Target, a glutaredoxin from a Candidatus Woesearchaeota archaeon: MVHNITLYQFEDCPFCAKVRAKLEELNLEYEKVNVSRDREDETRVVLREKSNVSTVPVIDIDGEFIGDSDPIIQKLESMG

Starting design, a 74-residue minibinder: SPGKMESPEDLIAYLEPAAKYVFKDDPKERKRVEKAIKKVKKNRDKAKKALKKVDYDTSAEEVVAIAEKVLGLQ

Computed backbone of the complex, before any changes:
Amino acid sequence: MVHNITLYQFEDCPFCAKVRAKLEELNLEYEKVNVSRDREDETRVVLREKSNVSTVPVIDIDGEFIGDSDPIIQKLESMG
Amino acid sequence: SPGKMESPEDLIAYLEPAAKYVFKDDPKERKRVEKAIKKVKKNRDKAKKALKKVDYDTSAEEVVAIAEKVLGLQ
């Protein structure tokens, strides 16, 4: 099954790196999108609205937005 | 405010994956972060000073540097 996965992140964010490691472990293809550190940036506002979290990582899996690394990892593991 | 580390435990929870995932291919930096984690655990009151200077959007390298500065490492 092919999924459309986008990870909104910072490269040097520890929780983002943890999610990237899980995606790679599961051999899931994904797009990385680095976001602004300004939380009032338009993308940050949309991510907060869609995911109900204010931080990164936020992942979009086939249109479902999930924030926080532990819920994200739990979701990724369920897709096996 | 959202995105703030509220306790020394939050700082530890941030630094542990930094050592494990951000610096996984840099043993020198990984050991530097592990040392900082141990000092935070021993000096929670001093480590609280770092909480005012960082948030979850602050880079791993900057969080480590601030923790070290507050704890008198380097």

The site comprised the target's helical residues Pro14, Phe15, Ala17, Lys18, Arg20, Ala21 and Arg44, and its loop residues Phe10 to Cys13, Arg37, Arg39 and Ser54 to Val56. All structures, and all gains, losses and ties reported here, were computed rather than measured.

The first step, D57E, lengthened a binder loop aspartate that lay against target Phe10, hydrogen-bonded through the backbone with Arg37 and formed salt bridges with Arg39 and Arg44. It was expected to leave the complex about as strong, and was not kept. Glutamate preserved these interactions, adding contact with target Thr55 and a hydrogen bond to the Val56 backbone. Either acid apparently suited the arginines.

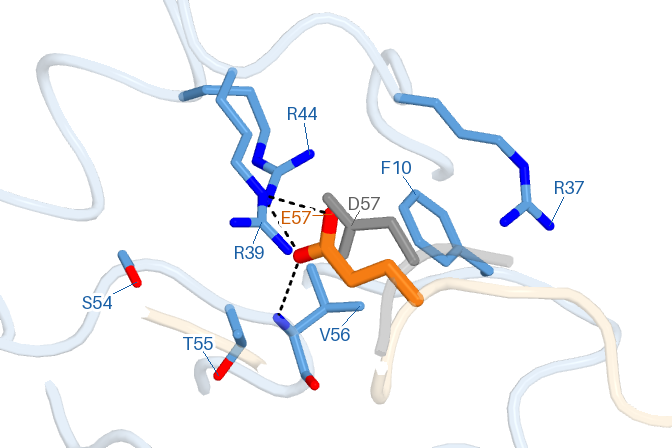
D57E near target Phe10, Arg39 and Arg44, with the old side chain gray, the new one orange and target residues blue. Dashes in these pictures mark polar contacts in a single prediction; some don't hold up in repeat predictions, and the text doesn't count them.

Y14A removed a ring in the binder's first helix that rested on target Pro14. The variant was predicted to surpass the starting design and became the running best. The pose shifted, bringing binder Met5, Ala13 and Ala14 onto target Phe15, although some contacts elsewhere lapsed. The smaller residue probably let the helix settle closer to Phe15.

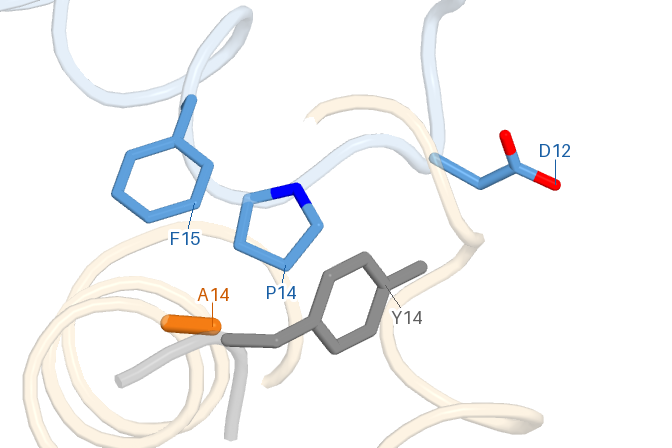
Y14A beside target Asp12, Pro14 and Phe15.

P2I and A60Y came together. Binder Pro2, in a loop, touched target Asp68, while Ala60, in the fourth helix, met target Pro14 and shared a backbone-to-backbone hydrogen bond with Asp12. Modeled binding was severely impaired, and the pair was dropped. No reliable pose emerged. Tyrosine may have crowded the backbone contact, but neither replacement was tested alone.

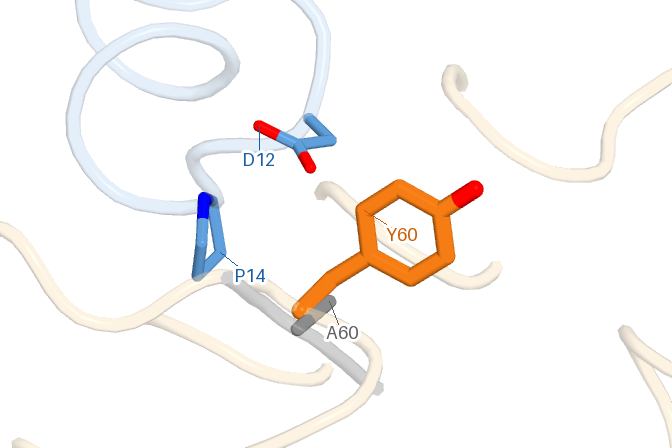
A60Y beside target Asp12 and Pro14.

T58S removed a methyl group from a binder loop residue that only grazed target Cys13 and Pro14. Predicted binding held steady, and the running best stood. Serine was similarly peripheral, suggesting that the methyl contributed little.

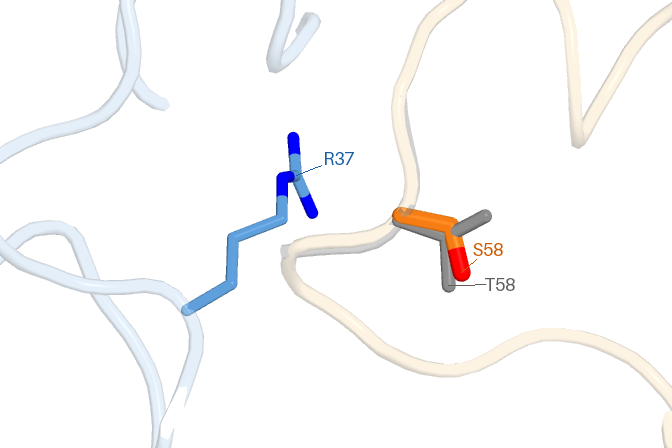
T58S with target Arg37.

P17A replaced a proline in the binder's first helix that lay on target Pro14. It was expected to strengthen the complex and was carried forward. Alanine reached target Phe15 as well as Pro14, while binder Met5 left Phe15. Restoring the backbone NH that proline lacks may also have steadied the helix.

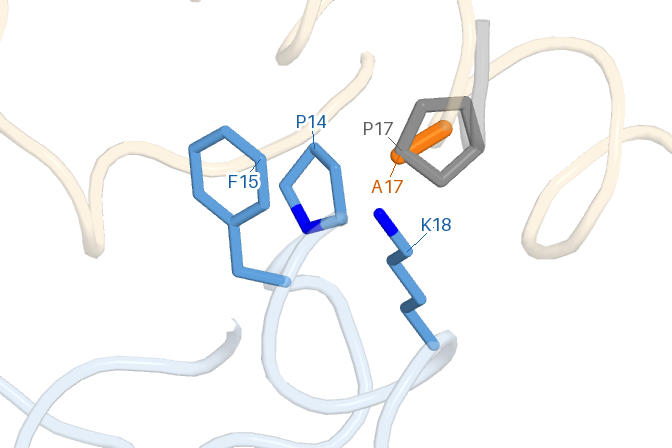
P17A near target Pro14, Phe15 and Lys18.

Y21D put an acid in place of the first-helix tyrosine that spanned target Ala17, Lys18 and Ala21. The variant was predicted to fall far short of the running best and was discarded. Aspartate reached only target Ala17, and binder Ala17 lost target Phe15. A short, charged group presumably could not cover this largely nonpolar stretch of helix.

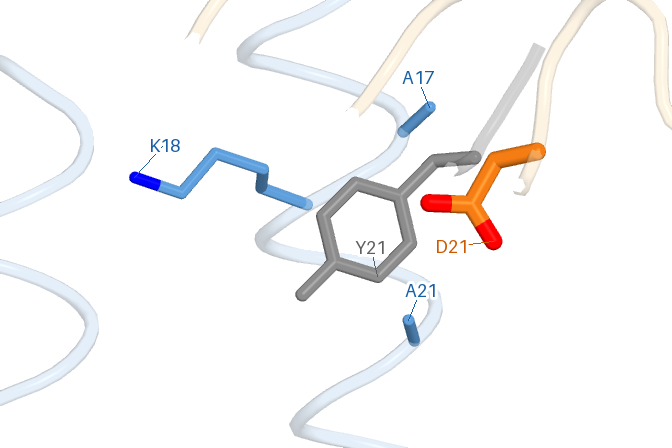
Y21D facing target Ala17, Lys18 and Ala21.

The next step combined Y56S and A60V. Binder loop residue Tyr56 leaned on target Phe15 and Thr55, and Ala60 adjoined target Asp12 and Pro14. Binding appeared much poorer in the model, so neither was kept. Serine still touched Phe15 and hydrogen-bonded to Thr55, and valine retained alanine's contacts, but binder Ala13 and Ala17 lost Phe15. Either the missing ring or the added branching could have been responsible.

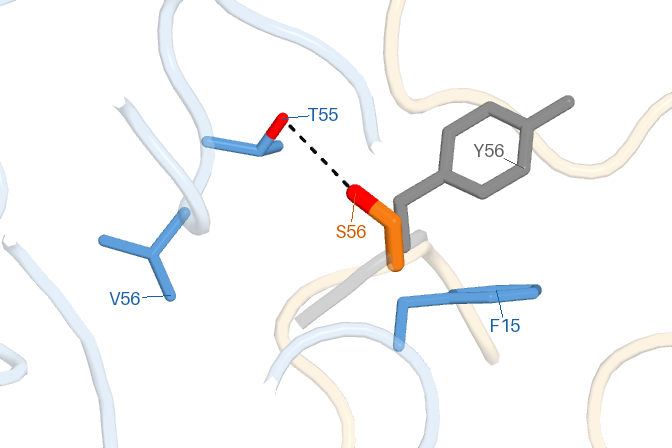
Y56S near target Phe15, Thr55 and Val56.

A60K alone placed a long, basic side chain where the binder's alanine met target Asp12 and Pro14. Predicted binding worsened sharply, and alanine stayed. The pose moved, the backbone hydrogen bond disappeared, and binder Tyr56 and Ser59 left target Phe15 and Asp12, respectively. Lack of room probably outweighed any attraction to the aspartate.

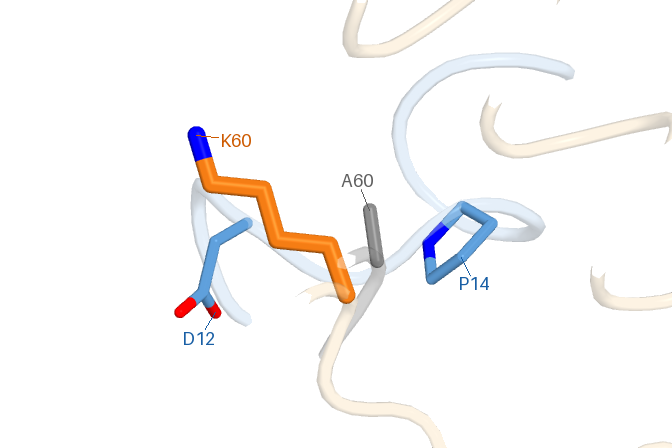
A60K beside target Asp12 and Pro14.

A18V and A60G altered two binder alanines that touched target Pro14, from the first and fourth helices. Together they were expected to weaken the complex and were set aside. Val18 still met Pro14, whereas Gly60 kept the hydrogen bond to target Asp12 but lost Pro14. The missing methyl may have mattered, though valine's effect could not be separated.

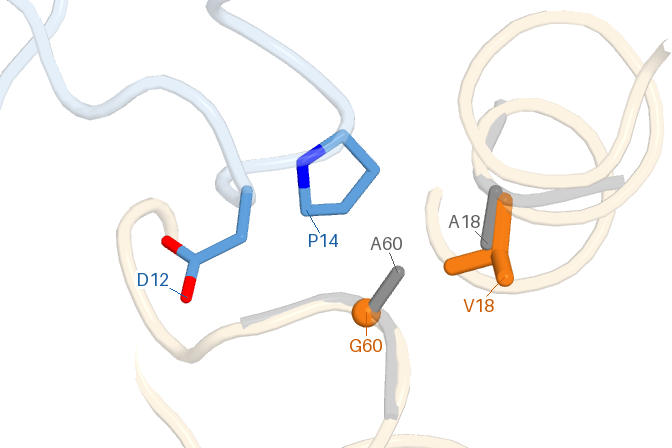
A60G and A18V around target Asp12 and Pro14.

A17F and A18V enlarged neighboring binder alanines, the first touching target Pro14 and Phe15, the second Pro14. The variant was predicted to bind far less well than the running best and was dropped. It could not be placed with confidence, perhaps because the combined bulk did not fit this closely apposed helix face.

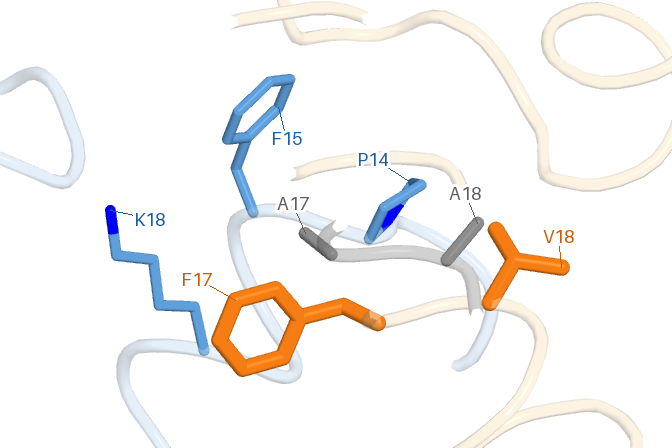
A17F and A18V near target Pro14, Phe15 and Lys18.

A60L introduced a larger nonpolar residue at the binder's contact with target Asp12 and Pro14. Modeled binding suffered greatly, and the running best stood. No dependable pose was found. Since leucine and lysine each fared badly alone, size seemed a likelier obstacle than charge.

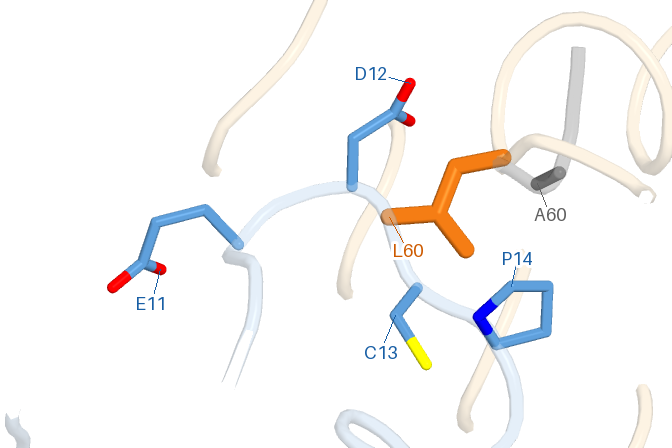
A60L near target Glu11, Asp12, Cys13 and Pro14.

A14Y restored the original tyrosine where the binder's alanine now touched target Phe15. Predicted binding dropped steeply, so alanine was retained. The ring contacted both target Pro14 and Phe15, but binder Ala13 lost Phe15 and Asp57 lost target Val56. As the earlier trimming suggested, bulk here seemed to keep other residues from seating.

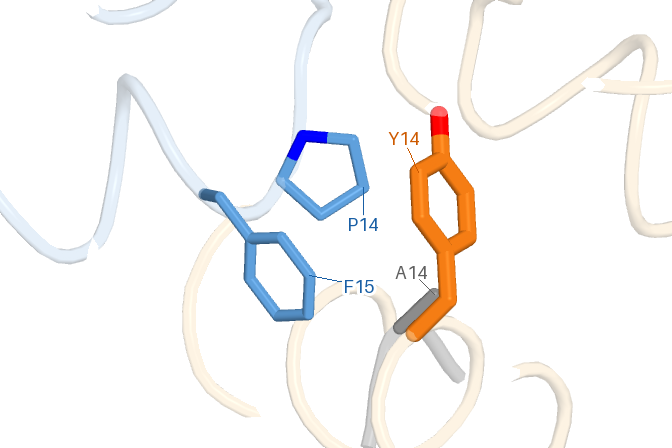
A14Y beside target Pro14 and Phe15.

Y21E substituted glutamate for the binder tyrosine covering target Ala17, Lys18 and Ala21. It was expected to weaken the complex and was not adopted. Only the contact with target Ala17 survived at this position, and no salt bridge to Lys18 appeared. The longer acid, too, seemed a poor substitute for a ring.

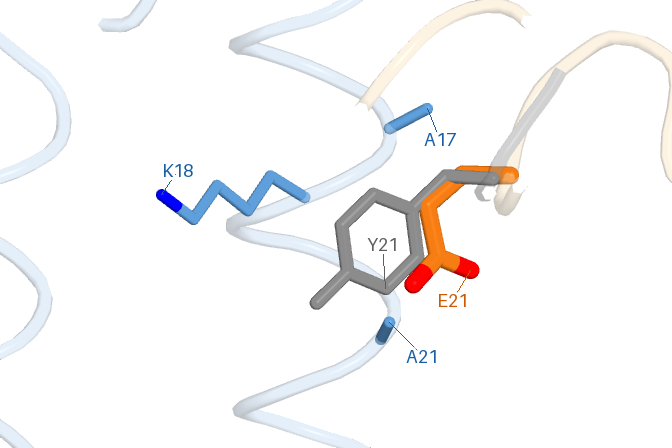
Y21E facing target Ala17, Lys18 and Ala21.

D10G and Y21F both lay in the binder's first helix, where Asp10 brushed target Phe15 and Tyr21 covered target Ala17, Lys18 and Ala21. The variant was predicted to trail the running best and was discarded. Phenylalanine kept tyrosine's contacts and glycine still skimmed Phe15, although binder Ala17 lost it. Either a glycine-loosened helix or the absent hydroxyl might have accounted for the decline.

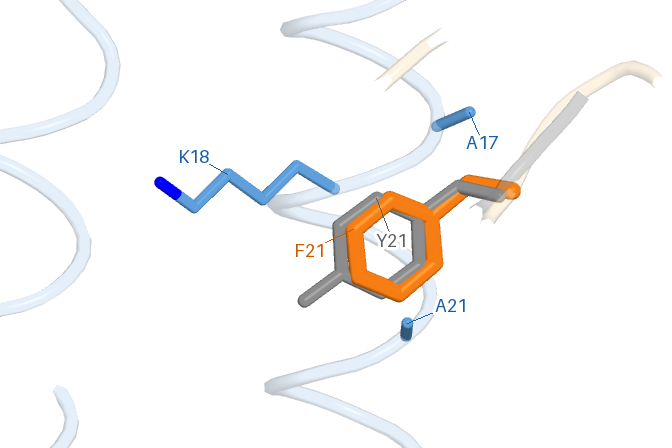
Y21F facing target Ala17, Lys18 and Ala21.

G3Q added a side chain to a binder loop glycine that scarcely reached target Thr55. Binding appeared essentially unaffected in the model, and glycine stayed. Glutamine lay against target Val53, a contact that apparently offered little net gain.

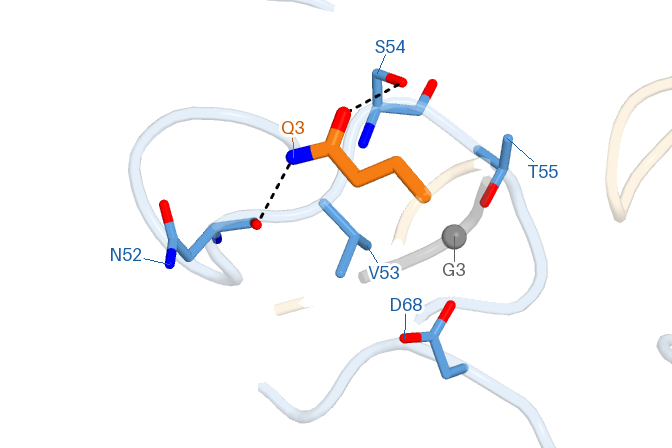
G3Q near target Val53, Ser54 and Thr55.

D55L exchanged a binder loop aspartate, salt-bridged to target Arg39, for a similarly sized nonpolar residue. Predicted binding worsened greatly, and the replacement was dropped. The pose became uncertain. Leucine cannot pair with arginine, so this charge interaction probably helped anchor the loop.

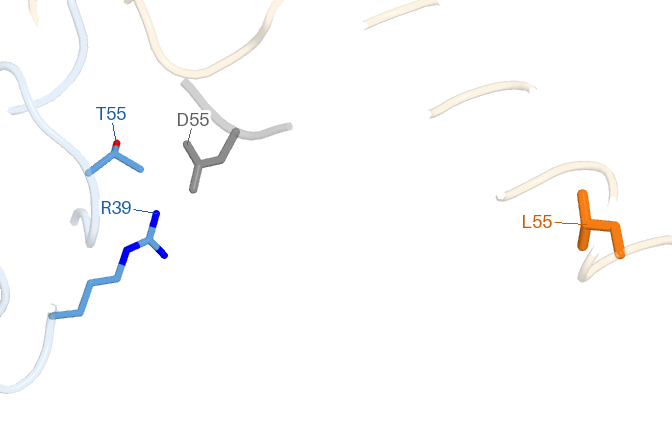
D55L, laid onto the earlier design's pose, near target Arg39 and Thr55.

Y21S put a small polar residue where the binder's ring lay across target Ala17, Lys18 and Ala21. It was expected to weaken the complex considerably and was not kept. Serine made only glancing contact with target Pro14 and Ala17. Its lack of charge suggested that lost coverage, which it shared with the acids, was costly in itself.

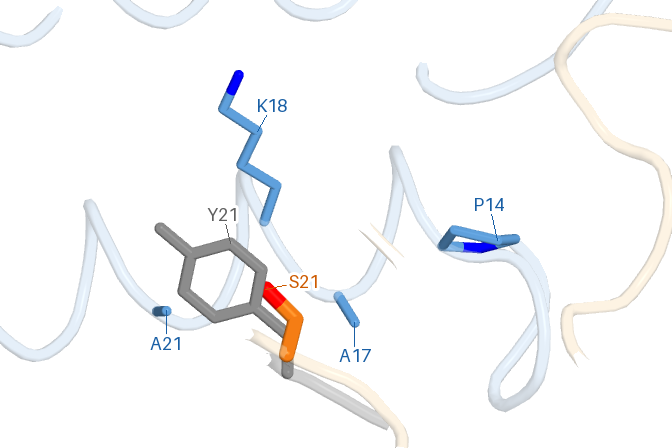
Y21S near target Pro14, Ala17, Lys18 and Ala21.

E6K and V22I were made together. Binder Glu6, in a loop, had no stable target contact, and Val22, in the first helix, only skirted target Asp12, Cys13, Pro14 and Ala17. The variant was predicted to outdo the running best and replaced it. Isoleucine settled against target Asp12 and Ala17, while Lys6 had no lasting partner. Elsewhere, binder Pro2 regained a backbone hydrogen bond to target Arg39, and binder Ala17 lost target Phe15. Isoleucine's extra carbon plausibly filled a gap, but the charge reversal may also have contributed.

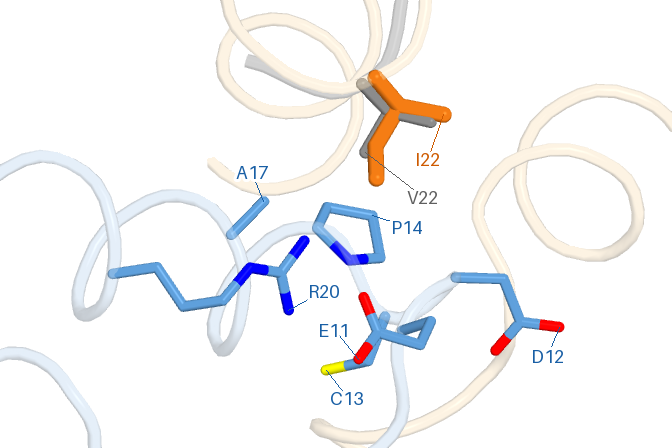
V22I near target Asp12, Pro14, Ala17 and Arg20.

The best design overall carried E6K, Y14A, P17A and V22I. It had a confidently modeled interface and was predicted to bind far better than the starting design.

Final sequence: SPGKMKSPEDLIAALEAAAKYIFKDDPKERKRVEKAIKKVKKNRDKAKKALKKVDYDTSAEEVVAIAEKVLGLQ

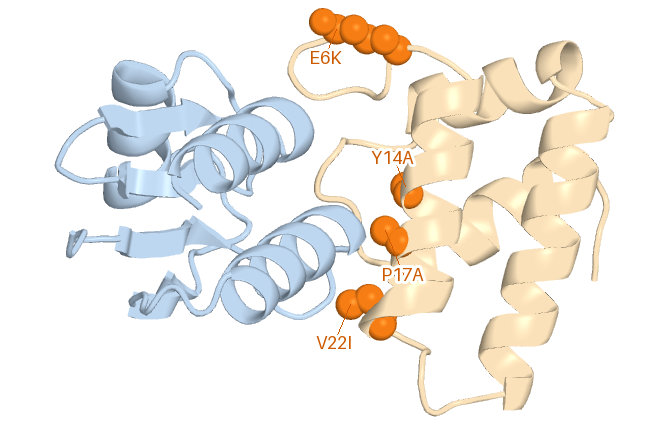
The final complex, with the target pale blue, the binder pale orange and side chains that differ from the start as orange spheres.

Taken together, the predictions favored a binder with small side chains around target Pro14 and Phe15. Alanine was preferred at binder positions 14 and 17, and no variant altering Ala18 or Ala60 matched the running best. Ala60 supplied both a methyl for Pro14 and a backbone hydrogen bond with target Asp12. Larger residues suited the margins: binder Tyr21 across target Ala17, Lys18 and Ala21, Tyr56 against target Phe15 and Thr55, and probably Ile22 beside target Asp12 and Ala17. Target Arg39 and Arg44 called for acids, with aspartate at binder position 55 and either aspartate or glutamate at 57. Binder positions 3 and 58 tolerated the changes tried. The predictions argued against bulk at binder positions 14 and 60, enlarging 17 and 18 together, small or acidic residues at 21, and a nonpolar residue at 55.